# Nanobody design against a Devosia DUF6455 domain-containing protein

The target is a DUF6455 domain-containing protein from Devosia.

Target sequence: MSFIGSMFARTDRMFDMAVAMNRDLSAHVPGSIYAAQELRGAVNRCMFCTNANECANLVKTEVHLTSAPEYCRNREFLQRLPTL

Starting nanobody, numbered sequentially along the chain: QVQLQESGGGLVQPGGSLRLSCAASGLTLSTNRMGWFRQAPGKEREFVAMISLILGITDYADSVKGRFTISRDNGKNTVYLQMDSLKPEDTAVYYCAAPRWASDDVEVSEDYDSWGQGTQVTVSS

This is the structural model for those sequences.
């Protein structure tokens, strides 16, 4: 899988995690330069994550999470998103 | 229950152009990207292009890179595939697709669970 393909897959995991936590990631659809920079930073943190398998397995088995796992480098970002 | 409907296929000469459209309805908060696949007679569906609905980034199969352009409208309900410099080997049924939950490989058809009916593209001399 290419680097760009990996970026898509990692973004999918972040999005899956937000949905599992009942959080609205679409509130960061770029409408300001700050929101775009936050989203790019979050994607970059996922690109270099060493827990991708644990993350994928978690979202496949758990559809209701109260918080992000401690290994998630986007834990703070995800937990401050608006709830749905 | 994402519903997808392709249009814009047809018959064109080599070197010609077509623009495919994919109208999407029922998009959910879990739908973060859309892709195009194609299937030639006797072959498996193959990846063509995809676009992130949130990031706006795109990716292409090597065989179409530089000739095809995926894009979306401002309303985010329609995805386009502009196909330029068409070749006979581009002849196929083209499908738009949306990914399944927790997909692992974004370039394989098995990671998509929502598909349109397909639109025929024929490039003949």
């Amino acid at each position: 899988m290419s680097f760009i393909g990996s970026m898509f897959a990692r973004t999918d995991r972040m999005f899956d995690m937000a949905v599992a936590m009942n959080r609205d990631l679409s509130a960061h659809v770029p409408g300001s330069i700050y929101a775009a920079q936050e989203l790019r930073g979050a994607v970059n943190r996922c690109m270099f994550c060493t827990n991708a398998n644990e993350c994928a397995n978690l979202v496949k088995t758990e559809v209701h999470l109260t918080s992000a796992p401690e290994y998630c480098r986007n834990r703070e970002f995800l937990q401050r998103l608006p709830t749905l | 229950q994402v519903q997808l409907q392709e249009s814009g296929g047809g018959l064109v000469q080599p070197g010609g152009s077509l623009r495919l459209s994919c109208a999407a309805s029922g998009l959910t908060l879990s739908t973060n990207r859309m892709g195009w696949f194609r299937q030639a007679p006797g072959k498996e569906r193959e990846f063509v292009a995809m676009i992130s609905l949130i990031l706006g980034i795109t990716d292409y199969a090597d065989s179409v890179k530089g000739r095809f352009t995926i894009s979306r409208d401002n309303g985010k309900n329609t995805v386009y595939l502009q196909m330029d410099s068409l070749k006979p080997e581009d002849t196929a049924v083209y499908y738009c697709a949306a990914p399944r939950w927790a997909s692992d490989d974004v370039e394989v058809s098995e990671d998509y669970d929502s598909w349109g009916q397909g639109t025929q593209v024929t490039v003949s001399s």

All structures and changes in binding described here are computed predictions, and none is confirmed by measurement.

1. R33->Y + V106->F — predicted call: far worse than the starting design. In the starting binder, R33 of CDR1 forms a salt bridge with target D12 and lies against target F8, while V106 of CDR3 meets target G5, F8 and A9, all on a helix. The candidate cannot be placed reliably, so its new contacts are unknown. Tyrosine gives up the positive charge, and both aromatic rings may crowd F8, but their effects cannot be separated. The starting sequence remains the working design.

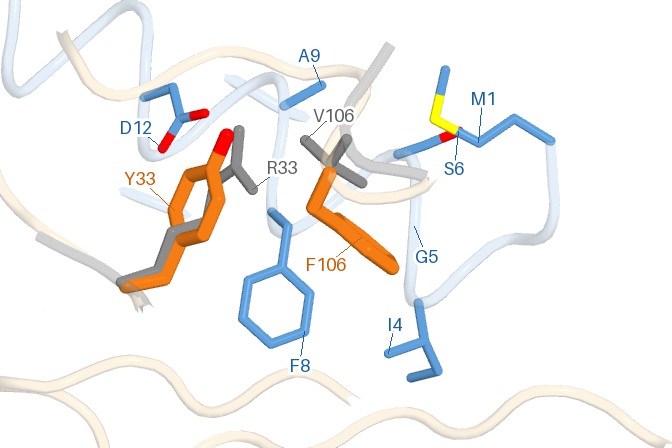
R33->Y + V106->F near target G5, F8, A9 and D12, with the variant laid onto the earlier pose, old side chains in gray, new ones in orange and target residues in blue. These views use one predicted model apiece and draw its polar contacts as dashes; the text follows the consensus of the predictions, so the two can differ.

2. In the L55->G + I57->V variant, predicted recognition of the target is much poorer. Both positions are in CDR2, where L55 covers target T11, L39 and V43, and I57 rests against target M7 and F8. Glycine removes a whole side chain and valine shortens another, which probably leaves this largely hydrophobic patch underfilled. The modelled complex is too uncertain to show that directly, and neither replacement is kept.

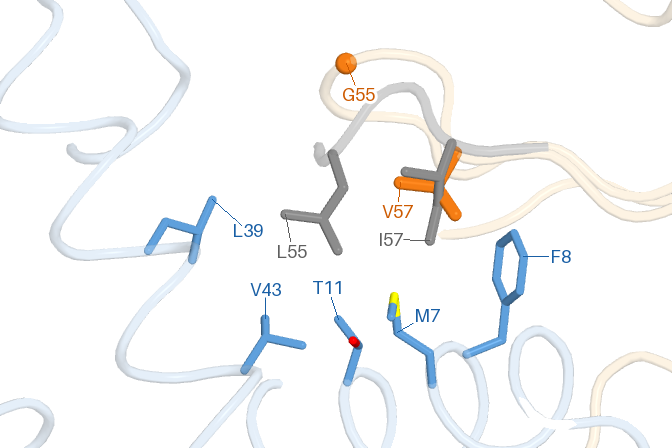
L55->G + I57->V laid onto the earlier pose, beside target M7, F8, T11, L39 and V43.

3. For the R33->T + M50->L variant, we'd expect stronger binding than the working design's. T33 trades the salt bridge to target D12 for a hydrogen bond and still touches target F8. In CDR2, L50 takes over methionine's contact with the same ring. Binder I54 also reaches target L25, though the binder loses the contacts of D59 with target F8, S103 with target D12 and V106 with target G5. The salt bridge is evidently dispensable in this combination. More compact, less flexible side chains may fit better around F8, although neither replacement can be credited alone. Both enter the working design.

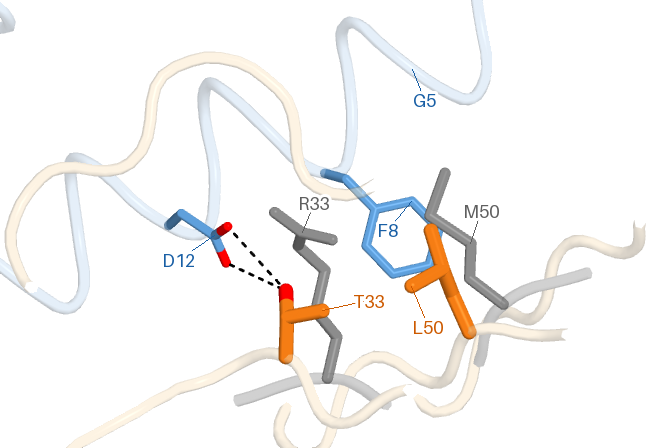
R33->T + M50->L with target G5, F8 and D12.

4. Against the working design, the L50->Y variant loses heavily on predicted affinity. Binder L50 sits against target F8, and with tyrosine there, no dependable binding arrangement emerges. Since methionine and leucine both fit, the likely explanation is that the space accepts an aliphatic chain but not a rigid ring with a polar hydroxyl. L50 stays.

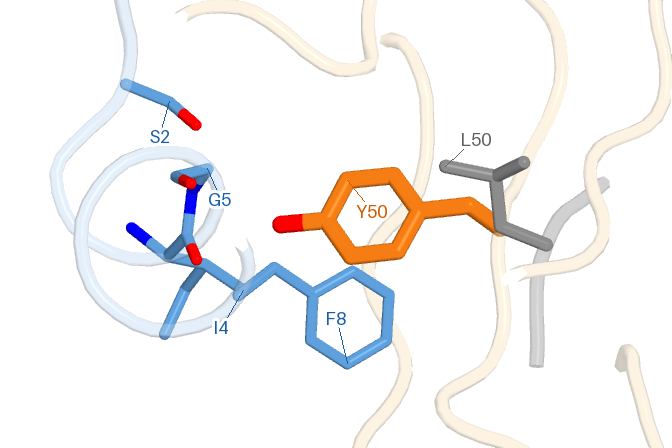
L50->Y with target S2, I4, G5 and F8.

5. The sequence containing N32->T + I54->W is predicted to bind the target more loosely. In CDR1, T32 preserves asparagine's hydrogen bond to target D12 and its contact with target F15. In CDR2, W54 meets the same target residues as isoleucine: F15, L25 and L39. The binder shifts, however, and its T33, L55 and I57 lose target F8, V43 and M7, respectively. CDR3 picks up contacts with target M1, S2 and K60. The bulky indole may displace its neighbours from the hydrophobic surface, though T32 could contribute too. The candidate is dropped.

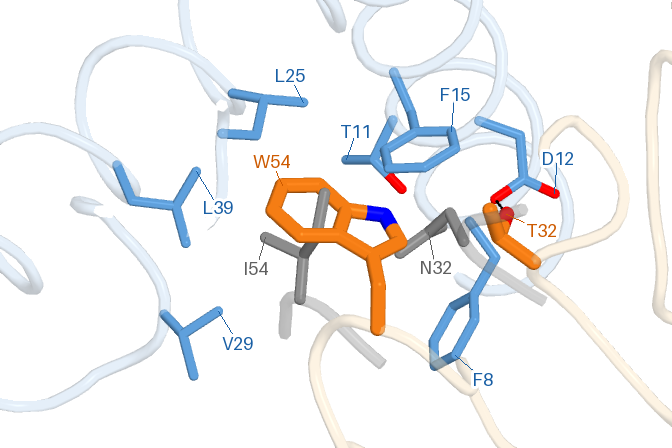
N32->T + I54->W with target F8, T11, D12, F15, L25 and L39.

6. L55->F + D59->E — predicted call: worse. Binder F55 keeps leucine's contact with target V43 but exchanges target T11 for R40. Binder E59, also in CDR2, touches target I4 just as aspartate does. Binder T33, I54 and I57 lose target F8, L25 and M7, respectively, while binder D105 gains contacts with target M1 and S2. The ring may sit poorly in the space leucine fills, but this pair does not isolate it. The working design is unchanged.

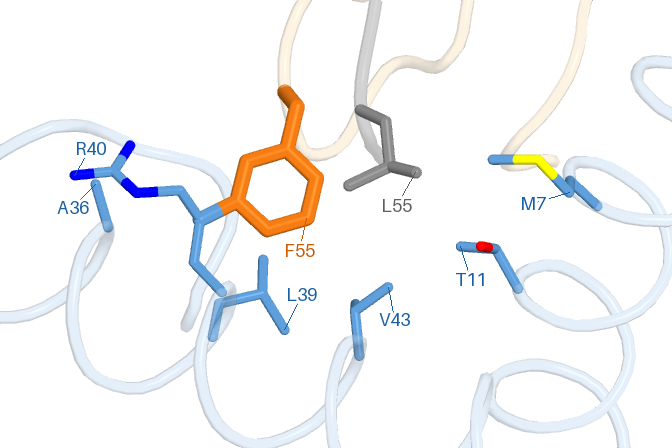
L55->F with target M7, T11, L39, R40 and V43.

7. In the S52->G + L55->I variant, modelled recognition of the target is poorer. Serine at this CDR2 position lies against target F8, which glycine only grazes. I55 gives up leucine's contacts with target T11 and V43 and merely brushes target L39. The binder moves, losing contacts with target L25 and V19 and a hydrogen bond to target D16, while gaining contacts with target M1, S2 and K60. Isoleucine is as large as leucine but branches closer to the backbone, so shape may matter at 55, alongside the lost packing at 52. Neither replacement is retained.

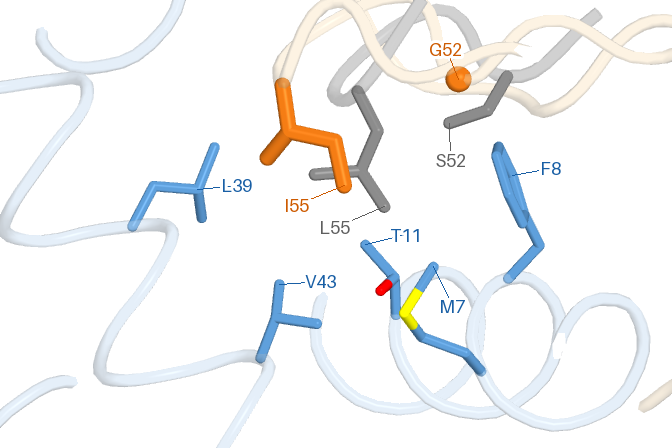
S52->G + L55->I with target M7, F8, T11, L39 and V43.

8. For the L29->F + A102->G variant, we'd expect binding about on par with the working design's. Binder L29 in CDR1 only skims target F15, and phenylalanine finds no lasting partner. In CDR3, A102 touches target V59 and K60 and hydrogen-bonds through its backbone to target D16, whereas G102 bonds to target R13 instead. Binder W101 loses its contacts with target V19 and V59, but new hydrogen bonds link binder T33 to target D12 and binder D104 to target S6. These gains and losses may roughly cancel. The candidate is not carried forward.

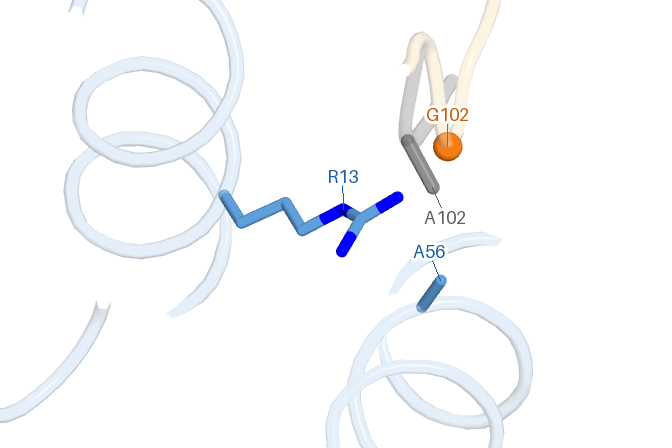
A102->G with target R13 and A56, the old binder laid onto the new pose.

9. Against the working design, the T58->Q + W101->L variant wins on predicted affinity. Position 58 in CDR2 is marginal to the interface with either side chain. In CDR3, W101 touches target D16, V19, A20 and V63 and hydrogen-bonds to the backbone of target V59, while L101 keeps only D16. Elsewhere, binder T33 adds a backbone hydrogen bond to target D12, binder I54 reaches target S26, and binder L55 takes over target M7 from I57. The salt bridge between binder D104 and target K60 disappears. A smaller residue at 101 may let the other loops settle, but the contacts do not clearly explain the gain or assign it to one replacement. Both join the working design.

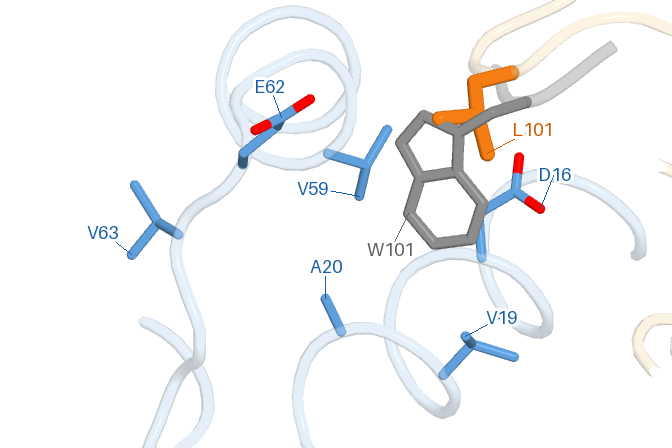
W101->L with target D16, V19, A20, V59 and V63.

10. The sequence containing L55->A + V106->D is predicted to bind far more loosely. Binder L55 now spans target M7, T11 and V43, and binder V106 leans on target F8. The candidate has no trustworthy placement on the target. Alanine is probably too short to cover leucine's patch, and aspartate would put a charge against an aromatic ring where valine offers a nonpolar surface. Either could be responsible, and both are discarded.

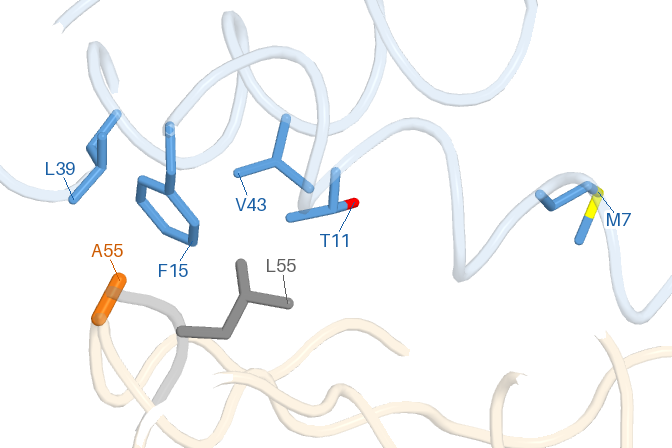
L55->A with target M7, T11, F15, L39 and V43.

11. S52->N — predicted call: worse. Asparagine still contacts target F8, but CDR1 suffers: binder N32 loses its hydrogen bond and packing with target D12, and binder T33 loses F8. New hydrogen bonds from binder D104 and D105 to target S6 and S2 do not compensate. The larger amide seems to disturb the fit around F8 and D12, so the working design keeps serine.

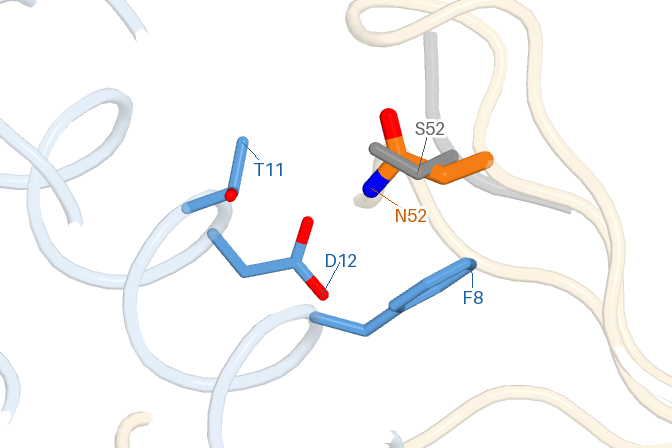
S52->N with target F8, T11 and D12.

12. In the S30->D + P99->R variant, predicted recognition of the target is much poorer. Binder S30 in CDR1 lies against target F15, whereas aspartate makes only glancing contact with F15 and V19. Binder P99 in CDR3 is just within reach of target D12, and arginine forms no stable contact despite its complementary charge. Binder N32 loses its packing against target D12 and F15, and binder T33 its backbone bond to D12, although binder I57 regains target M7. A charge beside hydrophobic residues, or the loss of proline's hold on loop shape, could explain the result. Neither replacement is adopted.

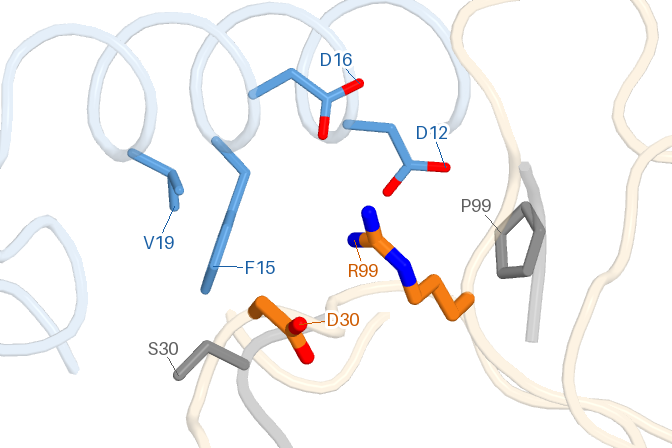
S30->D + P99->R with target D12, F15, D16 and V19.

13. For the S52->L + V106->W variant, we'd expect far weaker binding than the working design's. Binder S52 and V106 both touch target F8, and enlarging them together leaves the position of the binder unresolved. Crowding is a plausible cause, in line with asparagine at 52 and the earlier pair containing phenylalanine at 106. The working design stands.

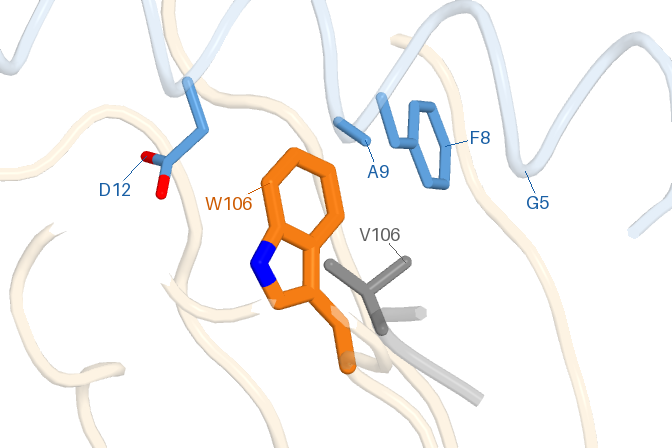
V106->W with target G5, F8, A9 and D12.

14. Against the working design, the E107->Y variant wins on predicted affinity. Glutamate at this CDR3 position makes only slight contact with target S2, while tyrosine settles against target G5. Glycine has no side chain and so leaves the helix surface open to a flat ring, which probably accounts for the gain. The only contact lost elsewhere is between binder I54 and target S26. Y107 becomes part of the working design.

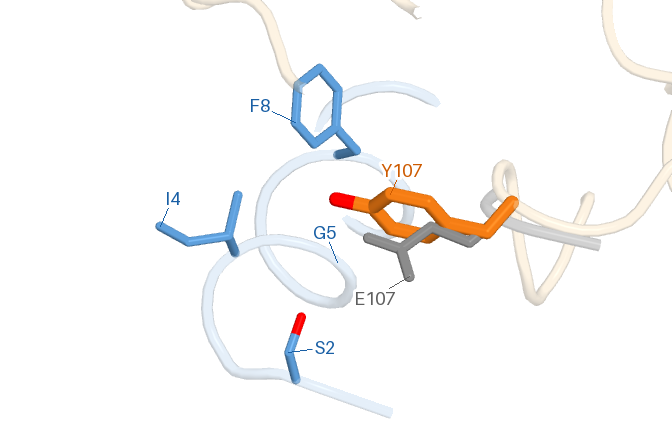
E107->Y with target S2, I4, G5 and F8.

15. The sequence containing D105->N is predicted to bind about as tightly as the working design. Removing this CDR3 charge turns a faint contact with target M1 into a firmer one, and binder Y107 gains a hydrogen bond to the backbone of target G5. Binder A102, however, loses its backbone bond to target D16. The charge at 105 appears to matter little, and aspartate stays.

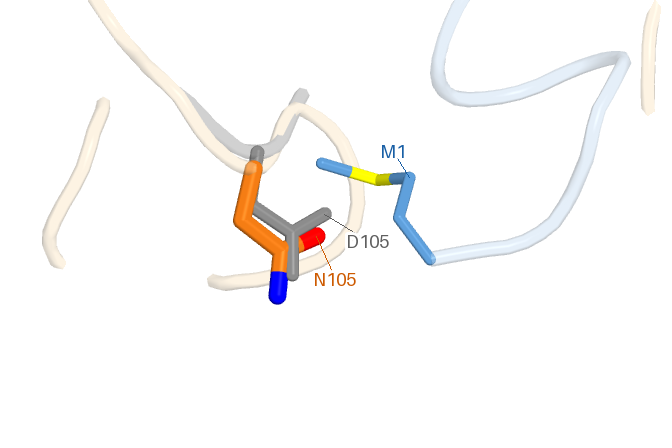
D105->N with target M1.

16. A102->I — predicted call: worse. Isoleucine keeps alanine's backbone hydrogen bond to target D16 and its contacts with target A56 and K60, and adds packing against target R13, D16 and V59. Binder I54 and Y107 also gain contacts, with target S26 and G5. These additions do not explain the decline, though a branched hydrophobic side chain may be awkward among so many charged groups. A102 is retained.

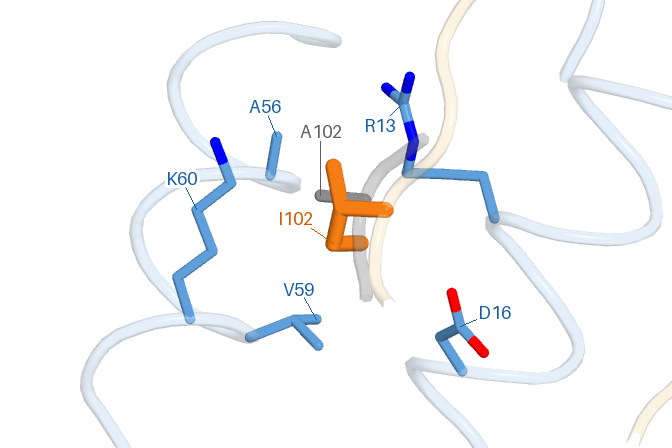
A102->I with target R13, D16, A56, V59 and K60.

The best design overall is candidate 14, which carries R33->T + M50->L + T58->Q + W101->L + E107->Y. It is predicted to bind far better than the starting nanobody, with moderate confidence in the modelled interface.

Final sequence: QVQLQESGGGLVQPGGSLRLSCAASGLTLSTNTMGWFRQAPGKEREFVALISLILGIQDYADSVKGRFTISRDNGKNTVYLQMDSLKPEDTAVYYCAAPRLASDDVYVSEDYDSWGQGTQVTVSS

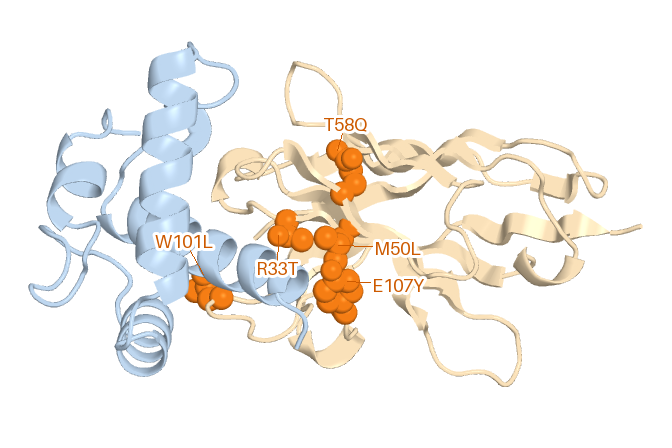
The whole final complex, with the target in pale blue, the binder in pale orange and the side chains that differ from the start as orange spheres.

The predictions favor a binder that surrounds target F8 with small or aliphatic side chains: L50, S52, I57 and V106. Next to these, binder I54 covers target T11, F15, L25 and L39, and binder L55 covers target M7, T11 and V43. Every candidate that changes 52, 55 or 106 fares worse, although 55 and 106 are only ever changed in pairs. A ring is favored at binder 107, over target G5.

On the polar side, the predictions favor hydrogen bonds from binder N32 and T33 to target D12, with no need for a salt bridge there. Binder L101 meets target D16, the backbones of binder A102 and S103 bond to target D16 and R13, and binder D104 forms a salt bridge with R13. Framework K76 bonds to the backbone of target S26 and V29, though its contribution is untested.

The clearest things to avoid, by prediction, are tyrosine at binder 50, asparagine at 52 and isoleucine at 102. Paired replacements also argue against added bulk at 54 or 106, reshaping L55, and new charges at 30, 99 or 106. Extra contacts with target M1 and S2 accompany no predicted gain, so the fit around target F8, D12 and F15 deserves priority.